# Reading a Helical Binder Against ADP-Ribosylation Factor

The target is ADP-ribosylation factor from Rhabditida.

Target sequence: MGLTISNLFGRLFGKKQVRILMVGLDAAGKTTILYKLKLGEIVTTIPTIGFNVETVEYKNISFTVWDVGGQDKIRPLWRHYFQNTQGLIFVVDSNDRERVDESREELHKMLNEDELRDATLLVFANKQDLPNAMSAAELTDKLGLHNLRSRQWYIQATCATQGNGLYEGLDWLSNQLSKS

Starting binder sequence: SKEELEERFIELAKEFMRADEEYFTYSVEAYRRGATRRDRRRLRRMRRRKERIKERMHEVYRLLERL

Predicted starting complex, target first:
């Protein structure tokens, strides 16, 4: 069996509910990851006026996906999803050196939200198949991940279109969430 | 006006998020007790409501694009 919620997250089905947020700048590859999870059909996204949300549910698990970096009027709406969130997946386009600082800013804004204080962080360094992609080590530095105190985090190199790295990262996340 | 459309979009987004939370809360409760046929019908209705709200958000967004 490939990348399915049952294979990766079956150990969480005994919990009351699990909410996982997957976020990142537009075009980082989030929708492709959802397709690879074989969760069913991906519904049409809302255009990027700063609130581009896709939600997929299976049993007691919810994956909610949106683009960060939207208008300030929309940002308070994101807090509705922060409550009861156990896992945060931040997807970065490893080849987009021009926007990596924007990704860092958005990531740390989210991590400073009180509702996400205890959420486990998984970073997907996506598009690693591209020739000039930043390595996971370089992104660890550029995203300031070593500055995160008291937070469980992990960075995983991925190529979502080929599925590389997705199982490893999601399995790590599932293990962390099972311990809480 | 642009401001009125932006406020309308925000209110629709809030409505969507409430419907989404209601859907997930009910879905988890139904899963925990063993979902019945009635539960599955209710979940389908709730999902359709979420989709109609998203359709309205798309319509407002298209109007905003023309401004």
């Amino acid at each position: 069996m490939g990348l399915t919620i049952s294979n990766l997250f079956g150990r969480l089905f005994g919990k009351k509910q699990v909410r996982i947020l997957m976020v990142g700048l537009d075009a980082a590859g989030k929708t492709t990851i959802l397709y690879k999870l074989k969760l069913g059909e991906i519904v049409t996204t809302i255009p990027t006026i700063g609130f581009n949300v896709e939600t997929v549910e299976y049993k007691n698990i919810s994956f909610t996906v949106w683009d960060v970096g939207g208008q300030d009027k929309i940002r308070p709406l994101w807090r509705h999803y922060f409550q009861n969130t156990q896992g945060l997946i931040f997807v970065v386009d490893s080849n987009d050196r021009e926007r990596v600082d924007e990704s860092r800013e958005e990531l740390h804004k989210m991590l400073n939200e009180d509702e996400l204080r205890d959420a486990t962080l998984l970073v997907f360094a996506n598009k690693q198949d591209l020739p000039n992609a930043m390595s996971a080590a370089e992104l660890t530095d550029k995203l300031g991940l070593h500055n995160l105190r008291s937070r469980q985090w992990y960075i995983q190199a991925t190529c979502a279109t080929q599925g590389n790295g997705l199982y490893e990262g999601l399995d790590w996340l599932s293990n962390q969430l099972s311990k809480s | 006006s642009k401001e009125e459309l932006e406020e309308r979009f925000i209110e629709l987004a809030k409505e969507f998020m409430r419907a989404d939370e209601e859907y997930f809360t009910y879905s988890v409760e139904a899963y925990r007790r063993g979902a019945t046929r009635r539960d599955r019908r209710r979940l389908r209705r709730m999902r359709r409501r979420k989709e109609r709200i998203k359709e309205r958000m798309h319509e407002v967004y298209r109007l905003l694009e023309r401004l």

Structures and outcomes alike are computed predictions of how good the interface looks, and no experiment stands behind them.

## The His80 and Tyr81 face, and the tail of helix 2

The first mutant carried M17Y and Y61L. In the starting binder, Met17 on helix 1 lay against the target's Phe51, Leu77, His80 and Tyr81, while Tyr61 on helix 2 rested on target Ile49. For this double mutant, binding to the target probably deteriorated, and the starting design remained the incumbent. Neither new side chain could be placed with confidence. Lost nonpolar contact from Met17 may be part of the cost, but the two edits were not separated.

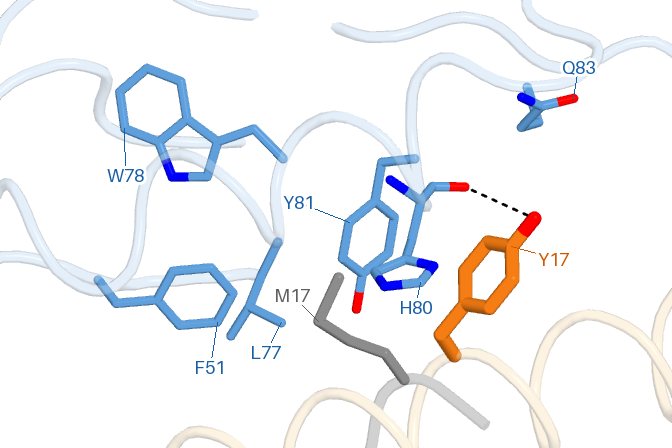
Close-up of M17Y near target Phe51, Leu77, His80 and Tyr81, with the old side chain in gray, the new one in orange and the target's residues in blue. Each close-up shows one of several predicted models, with close polar atoms joined by dashes; the description keeps to bonds found in a majority of the models.

The next edit, L64W, came near the end of helix 2, where Leu64 had no lasting contact with the target. L64W appeared inconsequential for binding in the prediction, so the incumbent stayed. Trp64 found no lasting contact either, and binder Lys54 lost its contact with target Ile46. A site that touches little probably has little to lose, even to a much larger side chain.

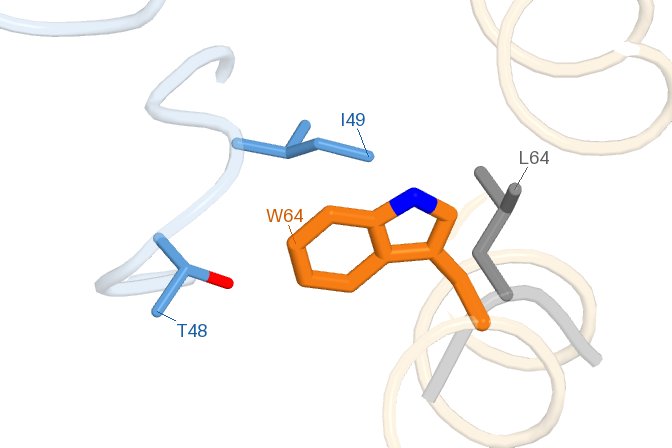
Close-up of L64W beside target Thr48 and Ile49.

## The Lys73 corner and the Phe51 patch

Three edits came together in the next mutant: E6F, F16N and K54R. Glu6 had formed a salt bridge with target Lys73, Phe16 had only brushed target Tyr81, and Lys54 had rested on target Ile46. It would seem, from the prediction, that the trio left affinity for the target where it was, and the incumbent was kept. None of the three new side chains had a trustworthy position. K54R at least preserved a long, positively charged side chain, but the contacts do not explain how the loss of Glu6's charge was absorbed.

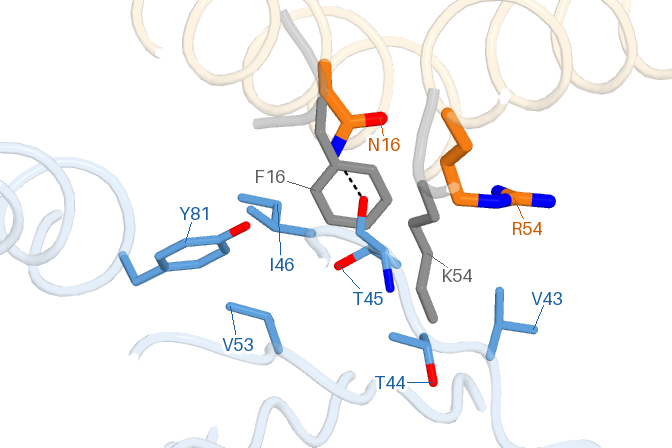
Close-up of K54R and F16N, with target Val43, Ile46, Val53 and Tyr81 among the residues drawn.

M57L was tried alone. Met57, on helix 2, had lain against target Phe51. The M57L mutant was thought to be just as able to bind the target, and the incumbent did not change. In the model Leu57 kept the contact with Phe51, presumably because one nonpolar side chain of similar size had replaced another.

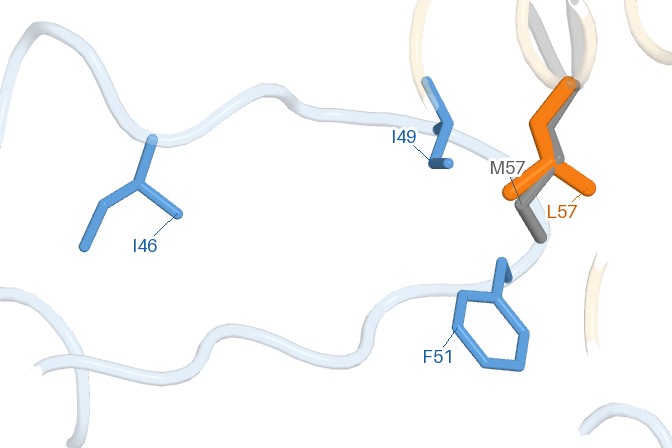
Close-up of M57L beside target Ile46, Ile49 and Phe51.

## The Ile61 surface and the Ile46 edge

F24D altered a helix 1 residue that had covered target Gln17, Asn60, Ile61 and Ser62. The model estimated that F24D diminished binding, and the incumbent held. Asp24 had no dependable position. A small, charged side chain probably could not replace the nonpolar aromatic surface that Phe24 had offered.

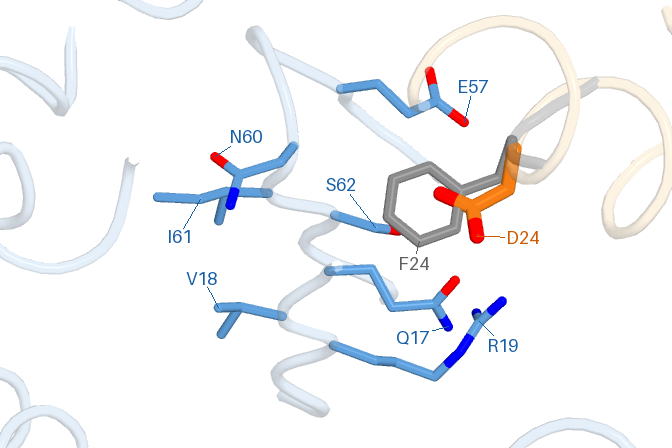
Close-up of F24D, laid onto the earlier design's pose, near target Gln17, Asn60, Ile61 and Ser62.

K54G then removed the whole side chain of Lys54, which had rested on target Ile46. Versus the incumbent, K54G was predicted to bind worse, and it was not carried forward. Glycine has no side chain with which to reach the target, and it also tends to loosen a helix; either could account for the loss.

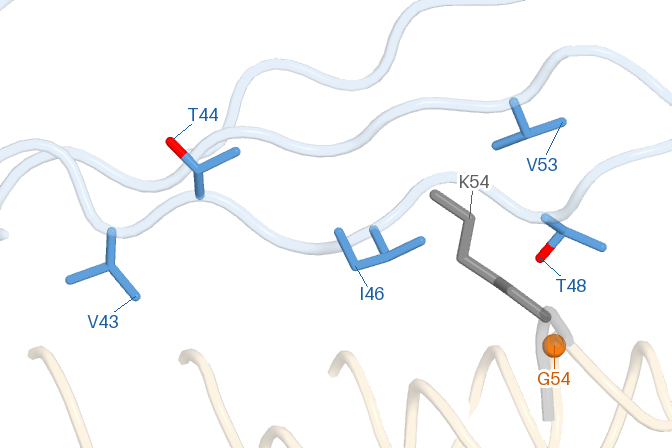
Close-up of K54G near target Val43, Thr44, Ile46 and Thr48.

K14A shortened a helix 1 residue whose side chain had run along target Leu77. For the K14A mutant, predicted binding persisted unchanged, and the incumbent stayed in place. Ala14 made only slight contact with Leu77 and His80. Elsewhere, binder Tyr61 gained contact with target Thr48 while Tyr31 lost target Lys59. The contact at position 14 was apparently dispensable in this setting.

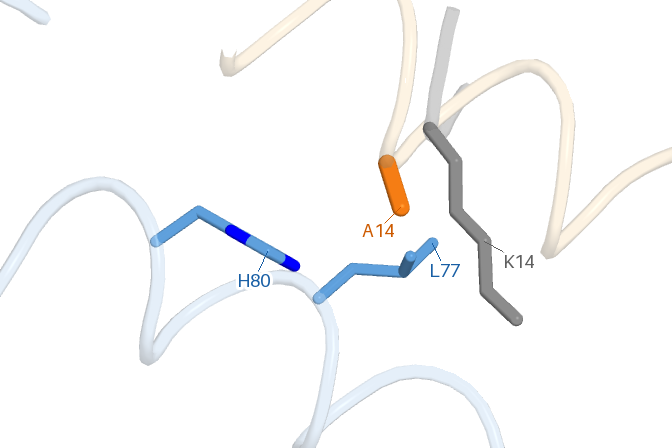
Close-up of K14A beside target Leu77 and His80.

Position 24 was revisited with F24Y, joined by E51W. Phe24 still covered Gln17, Asn60, Ile61 and Ser62 of the target, and Glu51 on helix 2 only grazed target Val43. The pair appeared detrimental to binding, by prediction, and the incumbent survived. Neither new side chain settled into a reliable position. Tyrosine's added hydroxyl may have suited the nonpolar part of this surface poorly, though E51W could equally have contributed.

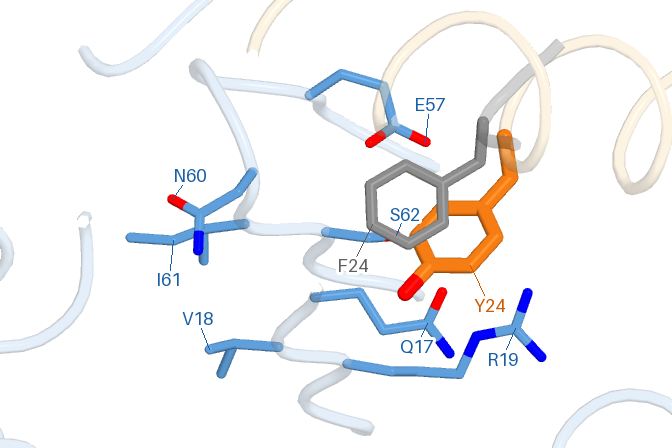
Close-up of F24Y near target Gln17, Asn60, Ile61 and Ser62.

Another mutant combined K54F with L64F. Lys54 had its contact with target Ile46, and Leu64 still had none that lasted. It would seem, on the model's evidence, that the pair left affinity for the target lower, and the incumbent was retained. Neither phenylalanine was placed with confidence. K54F exchanged a flexible, charged chain for a rigid, nonpolar ring, a plausible source of the loss, although L64F came with it.

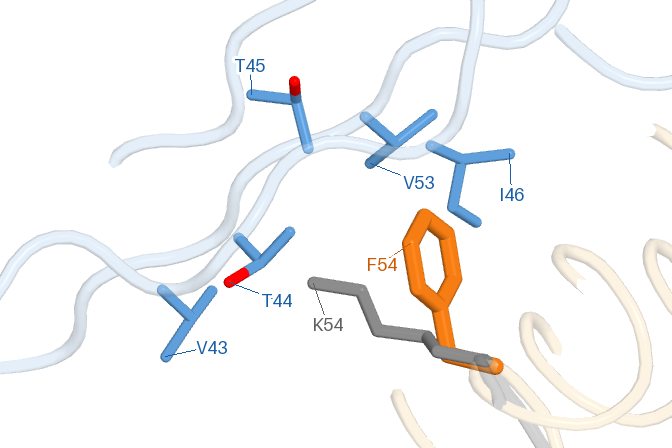
Close-up of K54F, laid onto the earlier design's pose, near target Val43, Thr44, Ile46 and Val53.

## The Ile49 to Phe51 loop

F9L, F16I and L64I were made together. Phe9 had lain against target Ile49, Phe51 and Ile74, Phe16 had grazed Tyr81, and Leu64 had no lasting contact. The triple mutant was thought to be better able to bind the target and became the new incumbent. Leu9 now met target Gly50, and Ile16 lay against Phe51. Phe24 gained target Arg19, and Ser27's side chain gained a hydrogen bond to the backbone of Lys59, while Ile10 lost Leu77. Less bulky nonpolar side chains may have fitted this loop more comfortably, but no single edit can claim the gain.

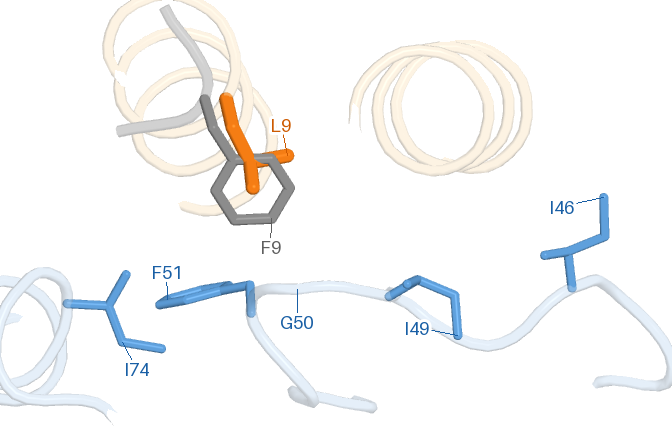
Close-up of F9L near target Ile49, Gly50, Phe51 and Ile74.

## The Phe13 and Lys59 side

Y31R changed a helix 1 residue that touched target Phe13 and Lys59. The model estimated that Y31R diminished binding, so the triple mutant remained the incumbent. Arg31 had no reliable position. The edit gave up an aromatic ring and brought a positive charge near positively charged Lys59, an unfavorable exchange in all likelihood.

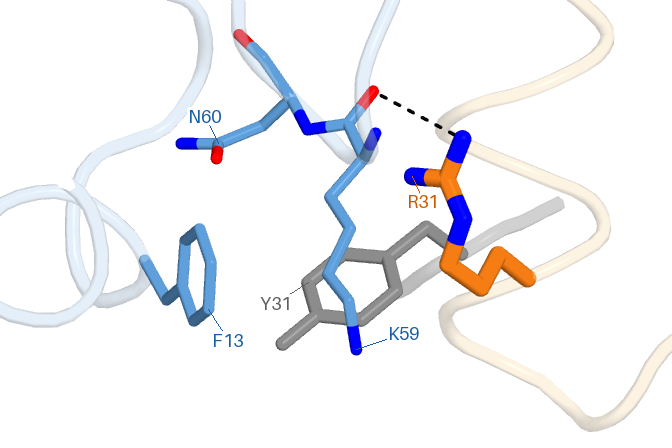
Close-up of Y31R beside target Phe13, Lys59 and Asn60.

M17W and Y31W were then paired. Met17 touched Phe51, Leu77, His80 and Tyr81 of the target; Tyr31 touched Phe13 and Lys59. Versus the incumbent, the double mutant was predicted to bind better, and it took over that role. Trp17 concentrated on His80 and Tyr81, while Trp31 kept its two partners and added Asn60. Ile10 regained Leu77, and Arg32's side chain gained a hydrogen bond to the backbone of Phe13, though Ser27 lost its bond to Lys59. Broad aromatic surface probably helped, but the two tryptophans were not tested apart.

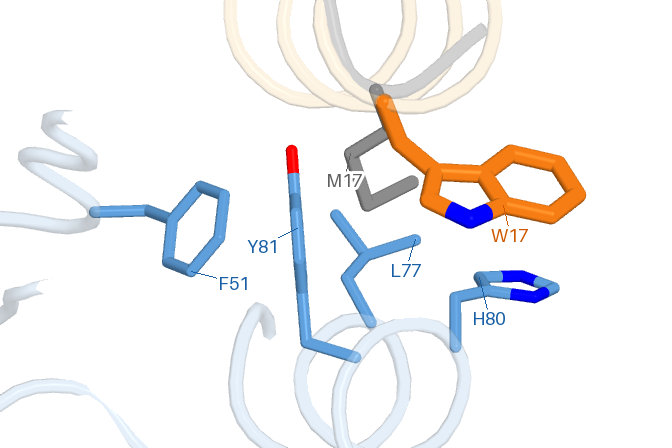
Close-up of M17W near target Phe51, Leu77, His80 and Tyr81.

## Around Val53 and Glu57

I16W and T25D came next. Ile16 now lay against target Val53, and Thr25 lightly touched target Gln17. For this mutant, binding probably deteriorated, and the incumbent was left standing. Trp16 merely skimmed Tyr81. Asp25 did gain a hydrogen bond to Gln17, and Lys14 gained His80, but Asp20 lost a hydrogen bond to Tyr81 and Glu21 its salt bridge with Arg19. The larger ring at position 16 may have fitted poorly, though T25D shares the uncertainty.

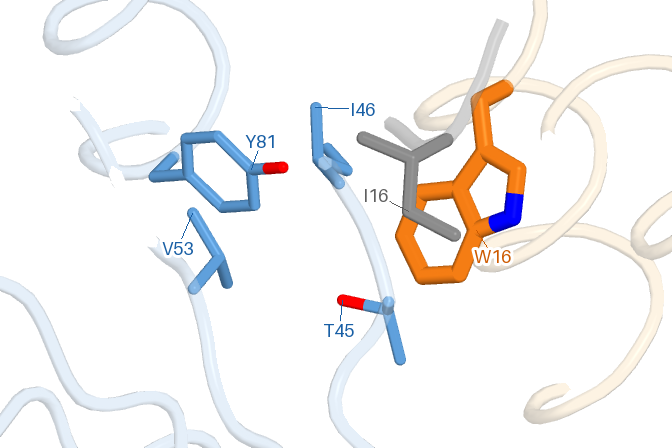
Close-up of I16W near target Ile46, Val53 and Tyr81.

Y23V and Y61S made up the following mutant. Tyr23 had rested on target Glu57. Tyr61 had touched Ile49, Gly50 and Phe51, with a side-chain hydrogen bond to the backbone of Phe51. The pair appeared beneficial to binding in the prediction and was carried forward as the incumbent. Val23 kept Glu57, and Ser61 touched Thr48 and Ile49. Binder Arg47 gained a salt bridge with Glu57 as Lys50 lost its own. The contacts do not clearly explain the gain, since Tyr61 gave up more than Ser61 recovered.

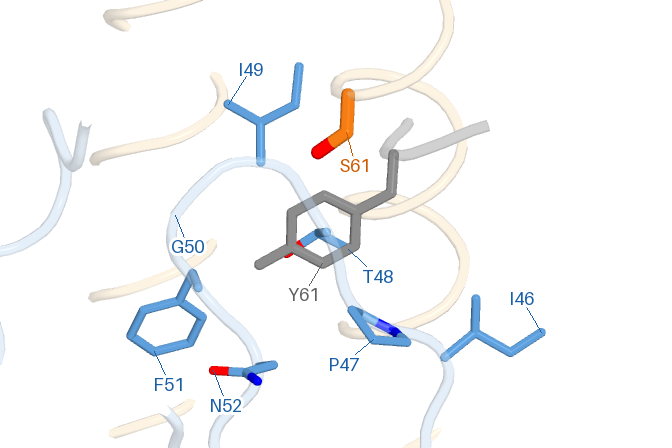
Close-up of Y61S near target Thr48, Ile49, Gly50 and Phe51.

## Leu77 and the loop facing helix 2

A13P was a single edit on helix 1, where Ala13 had made faint contact with target Phe51, Ile74 and Leu77. It would seem, as modelled, that A13P left affinity for the target higher, and it became the incumbent. Pro13 lay firmly against Phe51 and Leu77. Leu9 gained Ile49 and Gly50 but lost Ile74, while Lys73 contact passed from Glu6 to Ile10. Proline's extra nonpolar surface is the likely reason, with one caution: proline often disturbs helices.

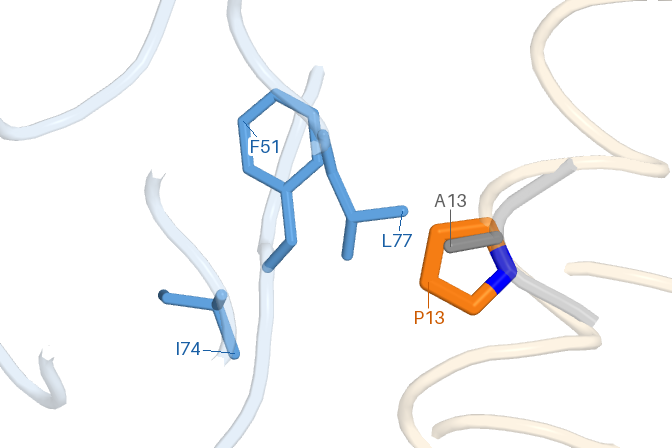
Close-up of A13P beside target Phe51, Ile74 and Leu77.

W17M, H58I and S61Y were then made together. Trp17 had touched His80 and Tyr81, with a side-chain hydrogen bond to His80's backbone; His58 had hydrogen-bonded to target Asn52, and Ser61's side chain to the backbone of Ile49. The triple mutant was thought to be far less able to bind the target, and the incumbent was kept. Met17 still touched His80 and Tyr81, but Ile58 barely met Ile46, and Tyr61 barely met Phe51. Glu6's salt bridge with Lys73 and Leu9's contacts with Ile49 and Gly50 also went. Losing three hydrogen bonds probably mattered, though the shares of the three edits are unknown.

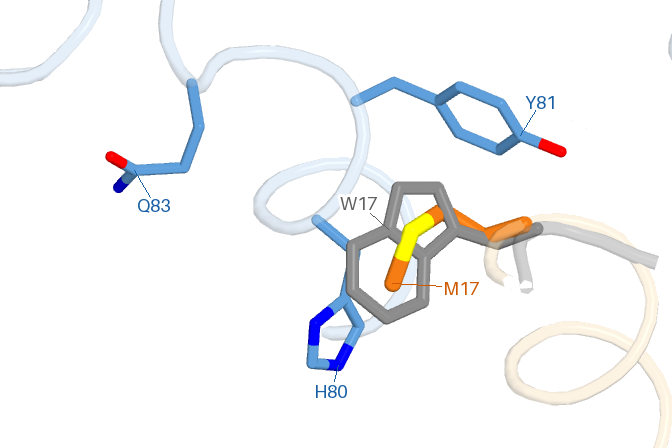
Close-up of W17M near target His80, Tyr81 and Gln83.

## The assembled interface

The best design overall was the A13P mutant, which also carried F9L, F16I, L64I, M17W, Y31W, Y23V and Y61S. It was predicted to bind far better than the starting binder.

Best binder sequence: SKEELEERLIELPKEIWRADEEVFTYSVEAWRRGATRRDRRRLRRMRRRKERIKERMHEVSRLIERL

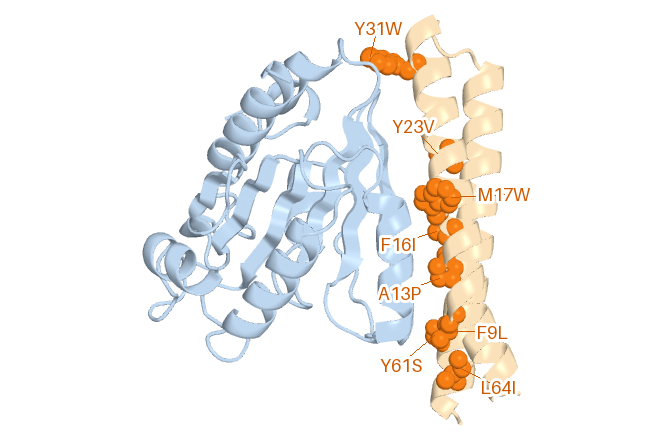
The whole complex, with the target in pale blue, the binder in pale orange and the side chains that differ from the start as orange spheres.

## What this target wants from a binder

The predictions favor a helix 1 that carries most of the nonpolar contact. Position 24 should stay phenylalanine: aspartate alone was costly, and tyrosine fared badly in company. Position 31 wants a broad aromatic residue near Phe13, Lys59 and Asn60, not arginine. Tryptophan at 17 is favored against His80 and Tyr81, though it was only ever tested alongside other edits. Proline at 13 has the clearest individual support, and compact leucine and isoleucine at 9 and 16 belonged to a favorable set.

Charge belongs around the edges. In the best model, Glu6 pairs with Lys73, Glu21 with Arg19, Arg47 with Glu57 and Lys54 with Glu54. Position 54 is best left as lysine; glycine alone was harmful, phenylalanine was harmful in a pair, and arginine was tolerated within a neutral trio. On helix 2, His58 and Ser61 offer hydrogen bonds to Asn52 and the backbone of Ile49 that seem worth keeping.

Positions 14 and 57 tolerated the single changes tried, and 64 accepted tryptophan, so they offer room for adjustment. The main things to avoid are charge in place of the aromatics at 24 and 31, loss of the side chain at 54, and added bulk at 16 or 61 without a compensating contact, the last with doubt because those edits never came alone.